Engineer: The target is arsenite methyltransferase from Candidatus Methanofastidiosa, and the site is a mostly helical surface mixing aromatic, aliphatic and charged residues.

The target sequence is MQNKKHWYDGKVYGVFIDPFIRDSRKCISSLIENGSTVVDIGFGTGSLVFFLSNKCESILGIEISKKMVDYANSIKEKNNFRNVRFIHSSAEDLSKITKEKFDYAIFSLSLHEMDTTSRQNSLQEVKKIANKVIIYDYLEKYNLDAIFVEFFAGINHFKNYRSFIKNGGVEALLRDNGFELEKKASHNRLFVIVKARCK

The starting 75-residue minibinder is MTLDEIKAALVEVLDDDEFDAQRAADLIVEARIARNGQNPDSFDARLFEALFDDGGGDDETTRAAFESFRRRIRR

Structure prediction before any mutation:
């Protein structure tokens, strides 16, 4: 059985991701109104969810990895985060698992990991359950450091990254799925942060 | 090849509808060497060690690229 690398689980996180992600949480927080309701799609370890919890009325986390859901729930219970819920599900099923209309949906480093069909389906689901979307992900041009990380994460990871870039990245994905861009900023040499509303 | 030339060749391989994983791997290794040489303290060397420690290179192509790069930067 092949071991798939999870860059948030090890030294790749400490060398590559942590220096960039630490600032991203503050940037994402600045785009969200106090007292808002949020769904975080592909929450991984839950780091962003826990960071935002004090600012939000409530946060729902959606993650396809049962292992990550269990890990995040252990942190939630240990630290008594009362306004946070985690659900093991696909983003393609959002309108089936909640009838809430959230103020914001967040994709933080999760869209480039999906294939093209899954990205489109997930964004169509987001339009049903959120007013705005915030996306933190790779710039729309190939970057050598991103190529290195995604290639060595595995060939399937790299193919998803390749399709993400070939399809024009975050802006093209949002435009093609009926979102209107409100704000775009380069966060650093690797990542962009975008806020958009459903058209 | 210069780093810029390697990057351009890599983009060409990545834009090709028929993805040539072996050529991509070879160009990635060359790009890392061209950028930082054999310096083990560089950002690229530290990232490479982190990827290796995390189990990167699970398939044959990426594992070969890891081994090639590792041989060229270690003393």
């Amino acid at each position: 059985m092949q071991n798939k690398k999870h860059w948030y689980d090890g030294k790749v996180y400490g060398v590559f991701i942590d220096p960039f992600i630490r600032d991203s949480r503050k940037c994402i927080s600045s785009l969200i109104e106090n007292g808002s309701t949020v769904v975080d799609i592909g929450f991984g370890t839950g780091s962003l969810v826990f960071f935002l919890s004090n600012k939000c009325e409530s946060i729902l986390g959606i993650e396809i990895s049962k292992k990550m859901v269990d890990y995040a729930n252990s942190i939630k219970e240990k630290n008594n985060f009362r306004n946070v819920r985690f659900i093991h599900s696909s983003a393609e099923d959002l309108s089936k698992i909640t009838k809430e209309k959230f103020d914001y949906a967040i994709f933080s480093l999760s869209l480039h990991e999906m294939d093209t069909t899954s990205r489109q389906n997930s964004l169509q689901e987001v339009k049903k359950i959120a007013n705005k979307v915030i996306i933190y992900d790779y710039l729309e041009k190939y970057n050598l450091d991103a190529i290195f990380v995604e290639f060595f994460a595995g060939i399937n990871h790299f193919k998803n990254y390749r399709s993400f870039i070939k399809n024009g990245g975050v802006e093209a994905l949002l435009r093609d799925n009926g979102f209107e861009l409100e704000k775009k900023a380069s966060h650093n040499r690797l990542f962009v942060i975008v806020k958009a509303r459903c058209k | 090849m210069t780093l810029d030339e390697i990057k351009a060749a890599l983009v060409e391989v990545l834009d090709d509808d028929e993805f040539d994983a072996q050529r991509a791997a070879d160009l990635i290794v060359e790009a890392r060497i061209a950028r930082n040489g054999q310096n083990p303290d560089s950002f690229d060397a530290r990232l490479f060690e982190a990827l290796f420690d995390d189990g990167g290179g699970d398939d044959e192509t990426t594992r070969a690229a890891f081994e090639s790069f590792r041989r060229r930067i270690r003393r």

Analyst: All structures and binding changes here are computed predictions, not measurements.

Engineer: How do the binder edits I28->M and F48->I compare with the start?

Analyst: The variant probably underperforms it. In helix 2, I28 rests on target I147, F151 and F152, while F48 in helix 3 meets target F148. Both replacements remain hydrophobic, so shape may matter, but the variant has no reliable pose.

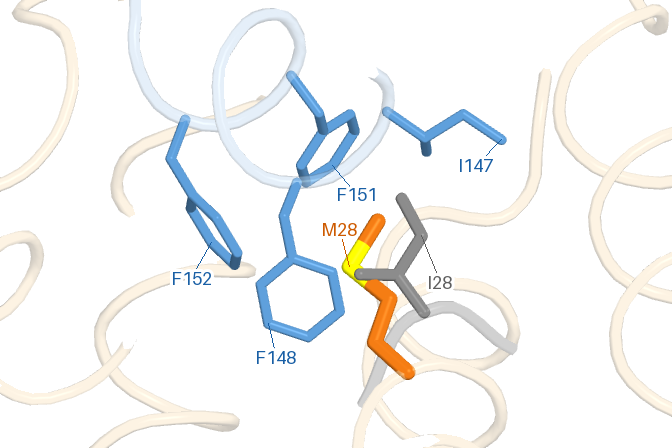
I28->M beside target I147, F148, F151 and F152, with the old side chain gray, the new orange and target residues blue. Throughout, dashed lines are the polar contacts of just the one model drawn; the text counts only contacts that most of the models share.

Engineer: With D17->Y and D54->M, would the binder hold on more firmly?

Analyst: No, far less firmly, by prediction. Loop residue D17 forms a salt bridge with target K166, and D54 in helix 3 hydrogen-bonds to the backbone of target K11 and V12. Losing either acid could contribute, though the new pose is uncertain.

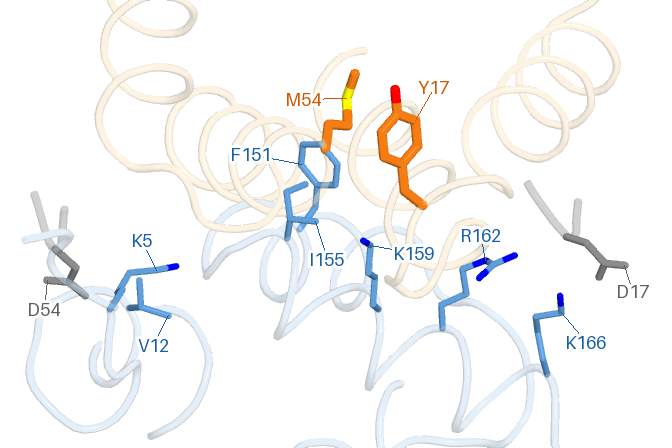
D17->Y and D54->M on the earlier pose, with target V12, R162 and K166.

Engineer: Are L14->E and D53->W likely to make it stickier?

Analyst: No, it is predicted to be far less sticky. In helix 1, L14 nestles against target Y142, I147 and F158, while binder D53 pairs with target K11. No dependable pose emerges, but charging a hydrophobic contact and removing a salt bridge are both plausible costs.

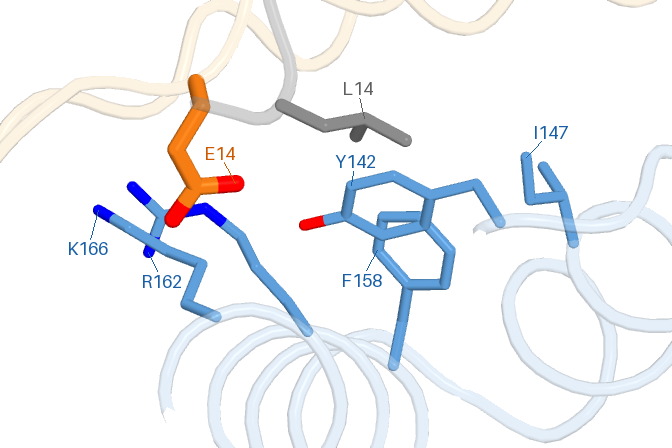
L14->E on the earlier pose, near target Y142, I147 and F158.

Engineer: With D15->V and L51->I, would the complex be more or less stable?

Analyst: About equally stable as modelled, so neither edit stays. Binder D15 has a backbone hydrogen bond to target K166, whereas valine only grazes target Y142. Isoleucine at 51 keeps leucine's contacts with target V12, F148 and F152 and adds W7, suggesting that this patch accepts either shape.

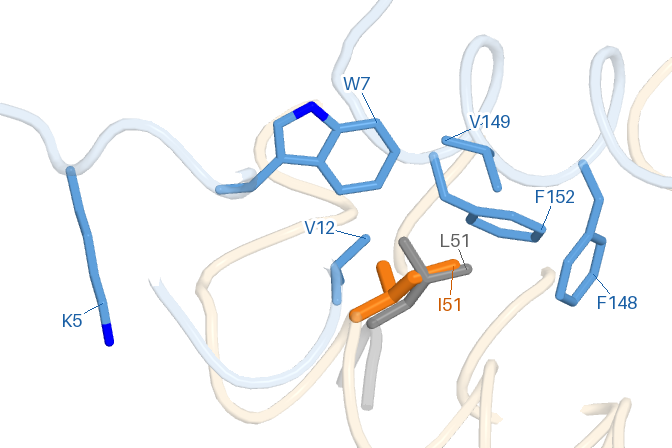
L51->I among target W7, V12, F148 and F152.

Engineer: Would D54->E and A65->E be a step backward?

Analyst: Yes, predicted binding worsens. The first edit lengthens the acid beside target K11 and V12. The second puts a charge where helix 4 lies against target F152, which may suit that ring poorly. Without a trustworthy pose, the cause stays open.

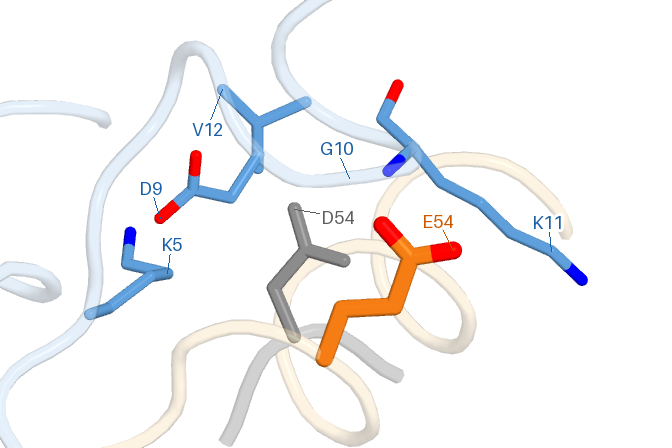
D54->E on the earlier pose, near target G10, K11 and V12.

Engineer: How do F48->H and D58->N fare against the best design so far, still the start?

Analyst: They probably underperform it by a wide margin, and the pose is unresolved. Binder D58 only brushes target K4 and K5. The likelier cost is at 48, where a smaller, more polar ring replaces the partner of target F148.

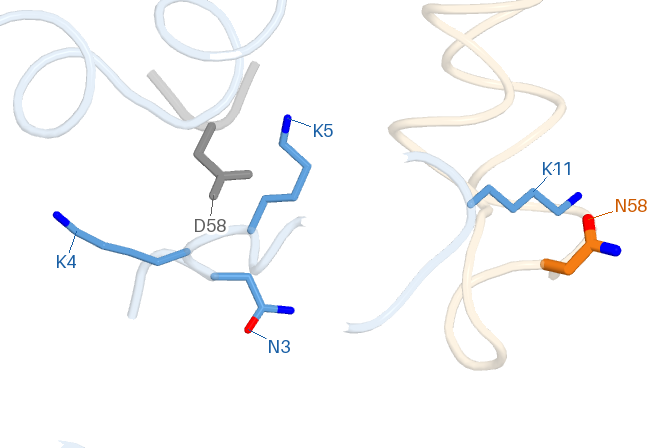
D58->N on the earlier pose, near target K4 and K5.

Engineer: Would L14->N and D54->F give a firmer hold?

Analyst: No, the computed hold is about as firm, and neither is kept. The binder sits differently: position 14 leaves target Y142, I147 and F158 for F151 and F152, and position 54 loses steady contact. This says little about either edit in the original arrangement.

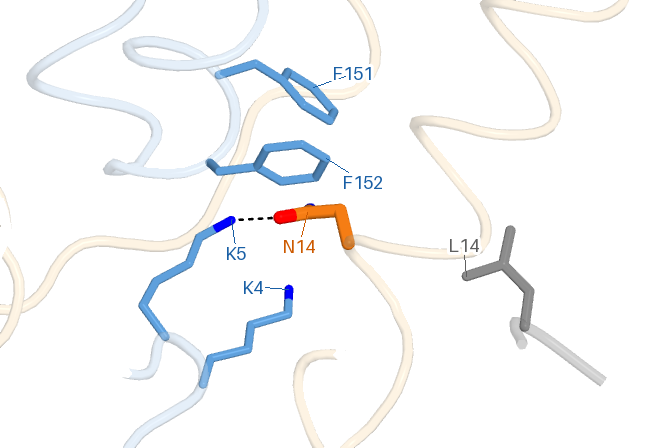
L14->N near target F151 and F152, with the old binder laid onto the new pose.

Engineer: Should F43->R and D44->G make it stickier?

Analyst: No, predicted binding is unchanged, so both are dropped. Arginine leans on target V15, which phenylalanine only skimmed, and glycine removes an acid near target D145. That should ease repulsion, but losses elsewhere, including binder L47 against target F148, may offset it.

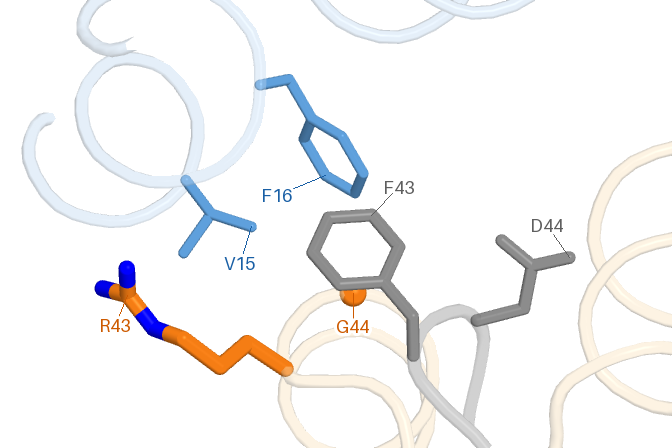
F43->R and D44->G near target V15 and F16, with the old binder laid onto the new pose.

Engineer: Would A50->S and D58->N leave the complex more or less stable?

Analyst: More stable in the prediction, making this the best design so far. Serine gives up alanine's packing against target K11 and V12 and just reaches F16, while asparagine has no lasting contact. Elsewhere, binder F19, I28 and A31 gain target K159, F158 and F148 respectively, and binder R32 loses its salt bridge to target D145. The benefit may come from this resettling, with neither edit isolated.

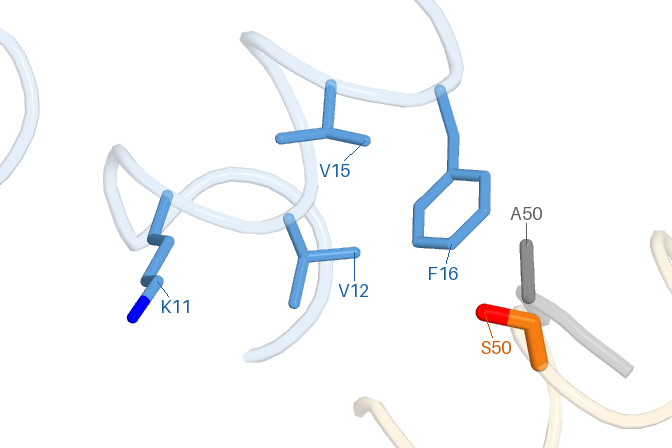
A50->S beside target K11, V12, V15 and F16.

Engineer: From there, would A21->I and A25->E be a setback?

Analyst: Yes, expected binding worsens sharply, with no reliable pose. In helix 2, A21 scarcely reaches target I155, but A25 sits against target F151. A larger, charged side chain may not fit against that ring, though bulk at 21 could also matter.

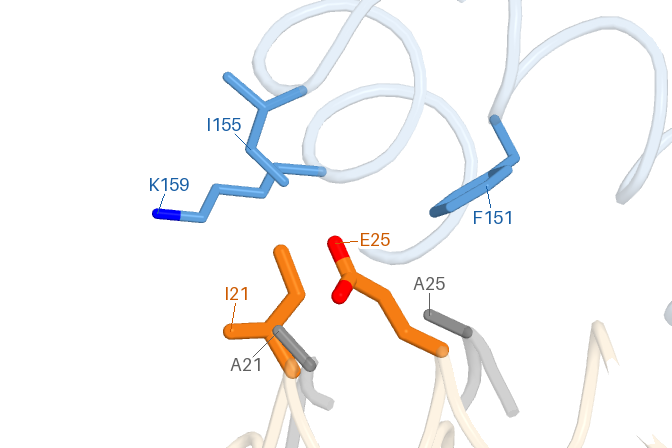
A21->I and A25->E near target F151, I155 and K159.

Engineer: How do N36->V and D54->E compare with the best design so far?

Analyst: They probably outperform it, and both carry forward. Position 36 loses its faint contact with target F148, while the longer acid at 54 keeps target V12 and reaches W7. Binder L3 also gains target L144, and binder F52 gains target F152. D54->E fared worse alongside A65->E, so its companion edit or the surrounding sequence seems to matter.

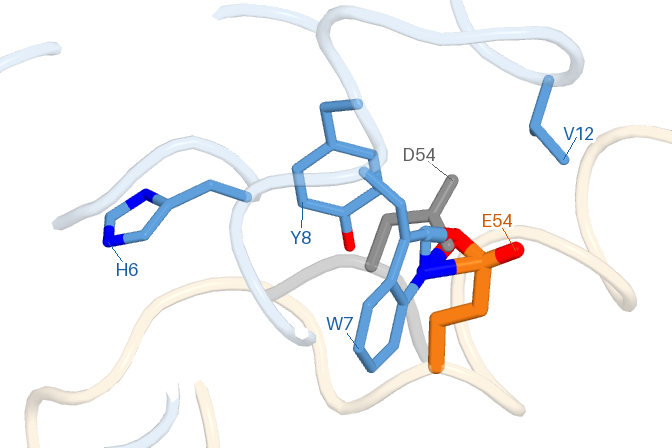
D54->E beside target H6, W7, Y8 and V12.

Engineer: Would the binder grip more firmly with D17->E and A25->V?

Analyst: No, the predicted grip is far weaker. Binder D17 has a backbone hydrogen bond to target R162 and a salt bridge to K166, and glutamate keeps the charge but alters the reach. Valine adds branching against target F151. The pose is uncertain, but either position may need a precise fit.

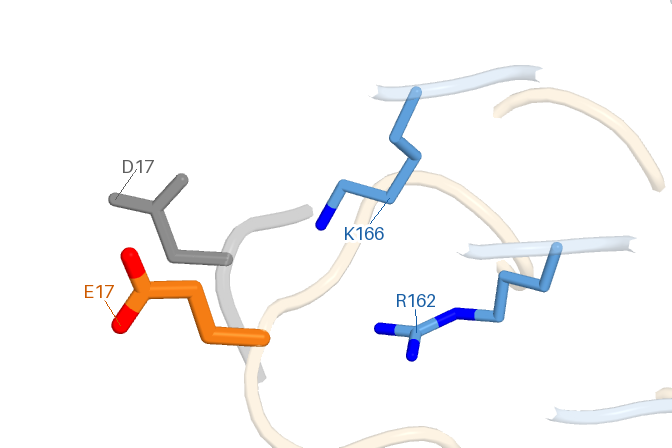
D17->E beside target R162 and K166.

Engineer: Is a variant with V11->I and D59->W likely to be stickier?

Analyst: No, far less sticky as modelled. Binder V11 touches target Y142, and loop residue D59 lies against target I155, hydrogen-bonding to its backbone. Bulky tryptophan might disrupt that arrangement, although no clear pose confirms it.

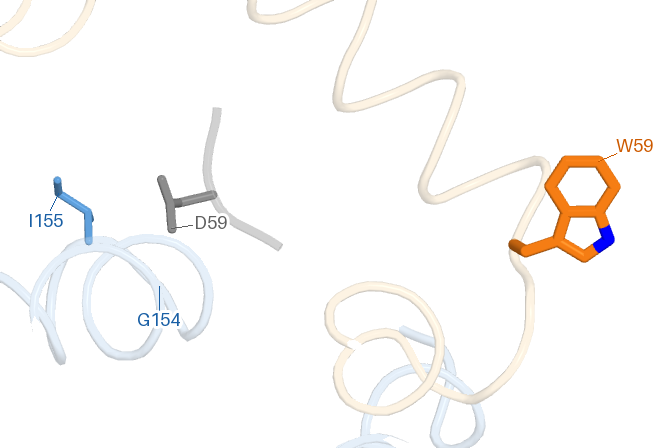
D59->W on the earlier pose, near target G154 and I155.

Engineer: If R32->A and S68->E go in, is the complex more or less stable?

Analyst: It is predicted to be more stable, and both edits stay. Alanine keeps arginine's contact with target F148, while position 68 has no steady contact before or after. Target F152 gains binder L51 and loses binder A65. A small nonpolar residue may suit the ring better, but these contacts don't settle the cause.

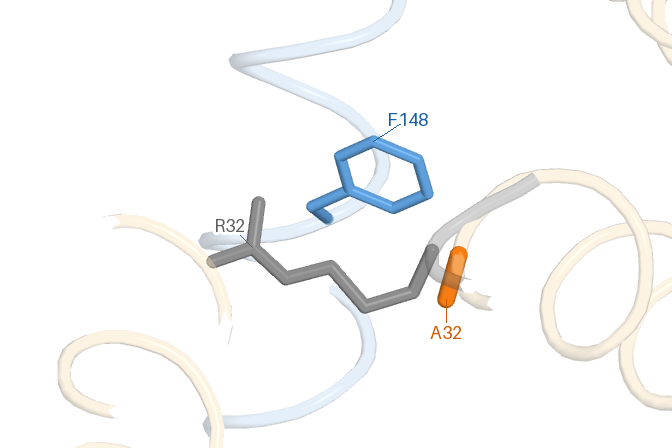
R32->A beside target F148.

Engineer: Would L14->E and F19->M be a step backward?

Analyst: Yes, computed binding worsens greatly. Position 14 loses target Y142 and F158 and only grazes R162 and K166. Methionine keeps none of phenylalanine's packing against target I155, F158, K159 and R162, and binder D17 loses its salt bridge. New polar contacts to target R162 apparently cannot compensate.

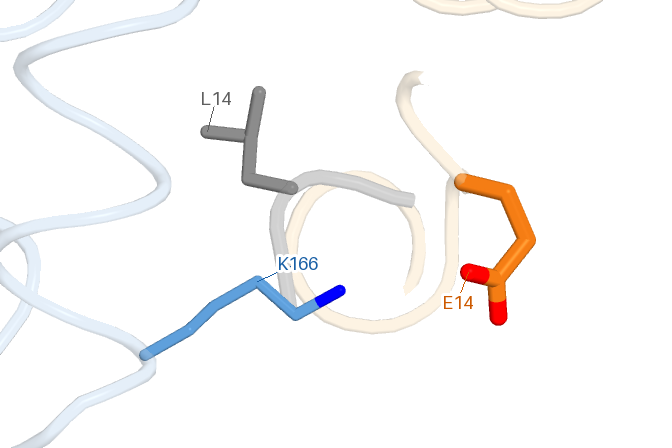
L14->E near target K166, with the old binder laid onto the new pose.

Engineer: How do K7->R and F19->W measure up to the best design so far?

Analyst: They probably match it, and neither is adopted. Lysine at 7 only brushes target Y142, whereas arginine rests on L144. Tryptophan keeps target F158, K159 and R162 but loses I155, suggesting that another aromatic ring can serve at 19.

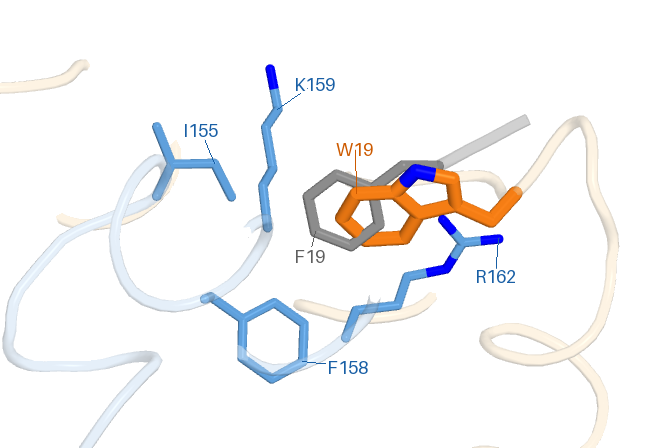
F19->W among target I155, F158, K159 and R162.

Engineer: Would V11->M and I28->V tighten the hold?

Analyst: No, the expected hold is about the same, so neither stays. Methionine preserves the contact with target Y142. The shorter valine at 28 keeps target F148 and F151 but loses I147 and F158, so a smaller branched residue may suffice.

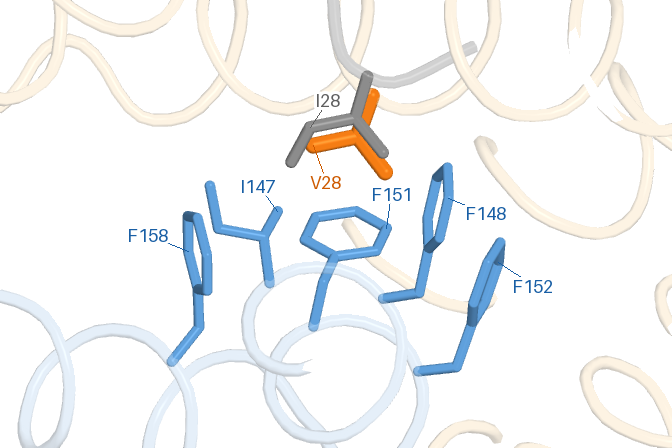
I28->V among target I147, F148, F151 and F158.

Engineer: Which design is best overall?

Analyst: The one carrying R32->A, N36->V, A50->S, D54->E, D58->N and S68->E, which is predicted to bind far better than the start.

Its sequence is MTLDEIKAALVEVLDDDEFDAQRAADLIVEAAIARVGQNPDSFDARLFESLFDEGGGNDETTRAAFEEFRRRIRR

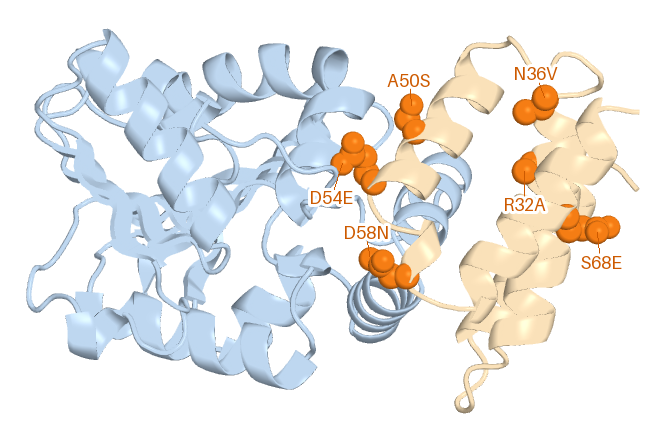
The final complex, with the target pale blue, the binder pale orange and side chains that differ from the start as orange spheres.

Engineer: What does this target want from a binder?

Analyst: The predictions favor hydrophobic cover for target F148, F151 and F152, supplied by branched aliphatic residues at binder 28 and 51, phenylalanines at 48 and 66, and alanines at 25, 31, 32 and 65. Around target F158, they favor leucine at binder 14 and an aromatic ring at 19. Acids complete the interface: binder D17 pairs with target K166, D59 bonds to the backbone of target I155, and E54 rests on target V12.

Because the edits come in pairs, each rule is an inference. The predictions argue against charge at binder 14, 25 or 65, extra bulk at 25 or 59, and replacing D17 or F48.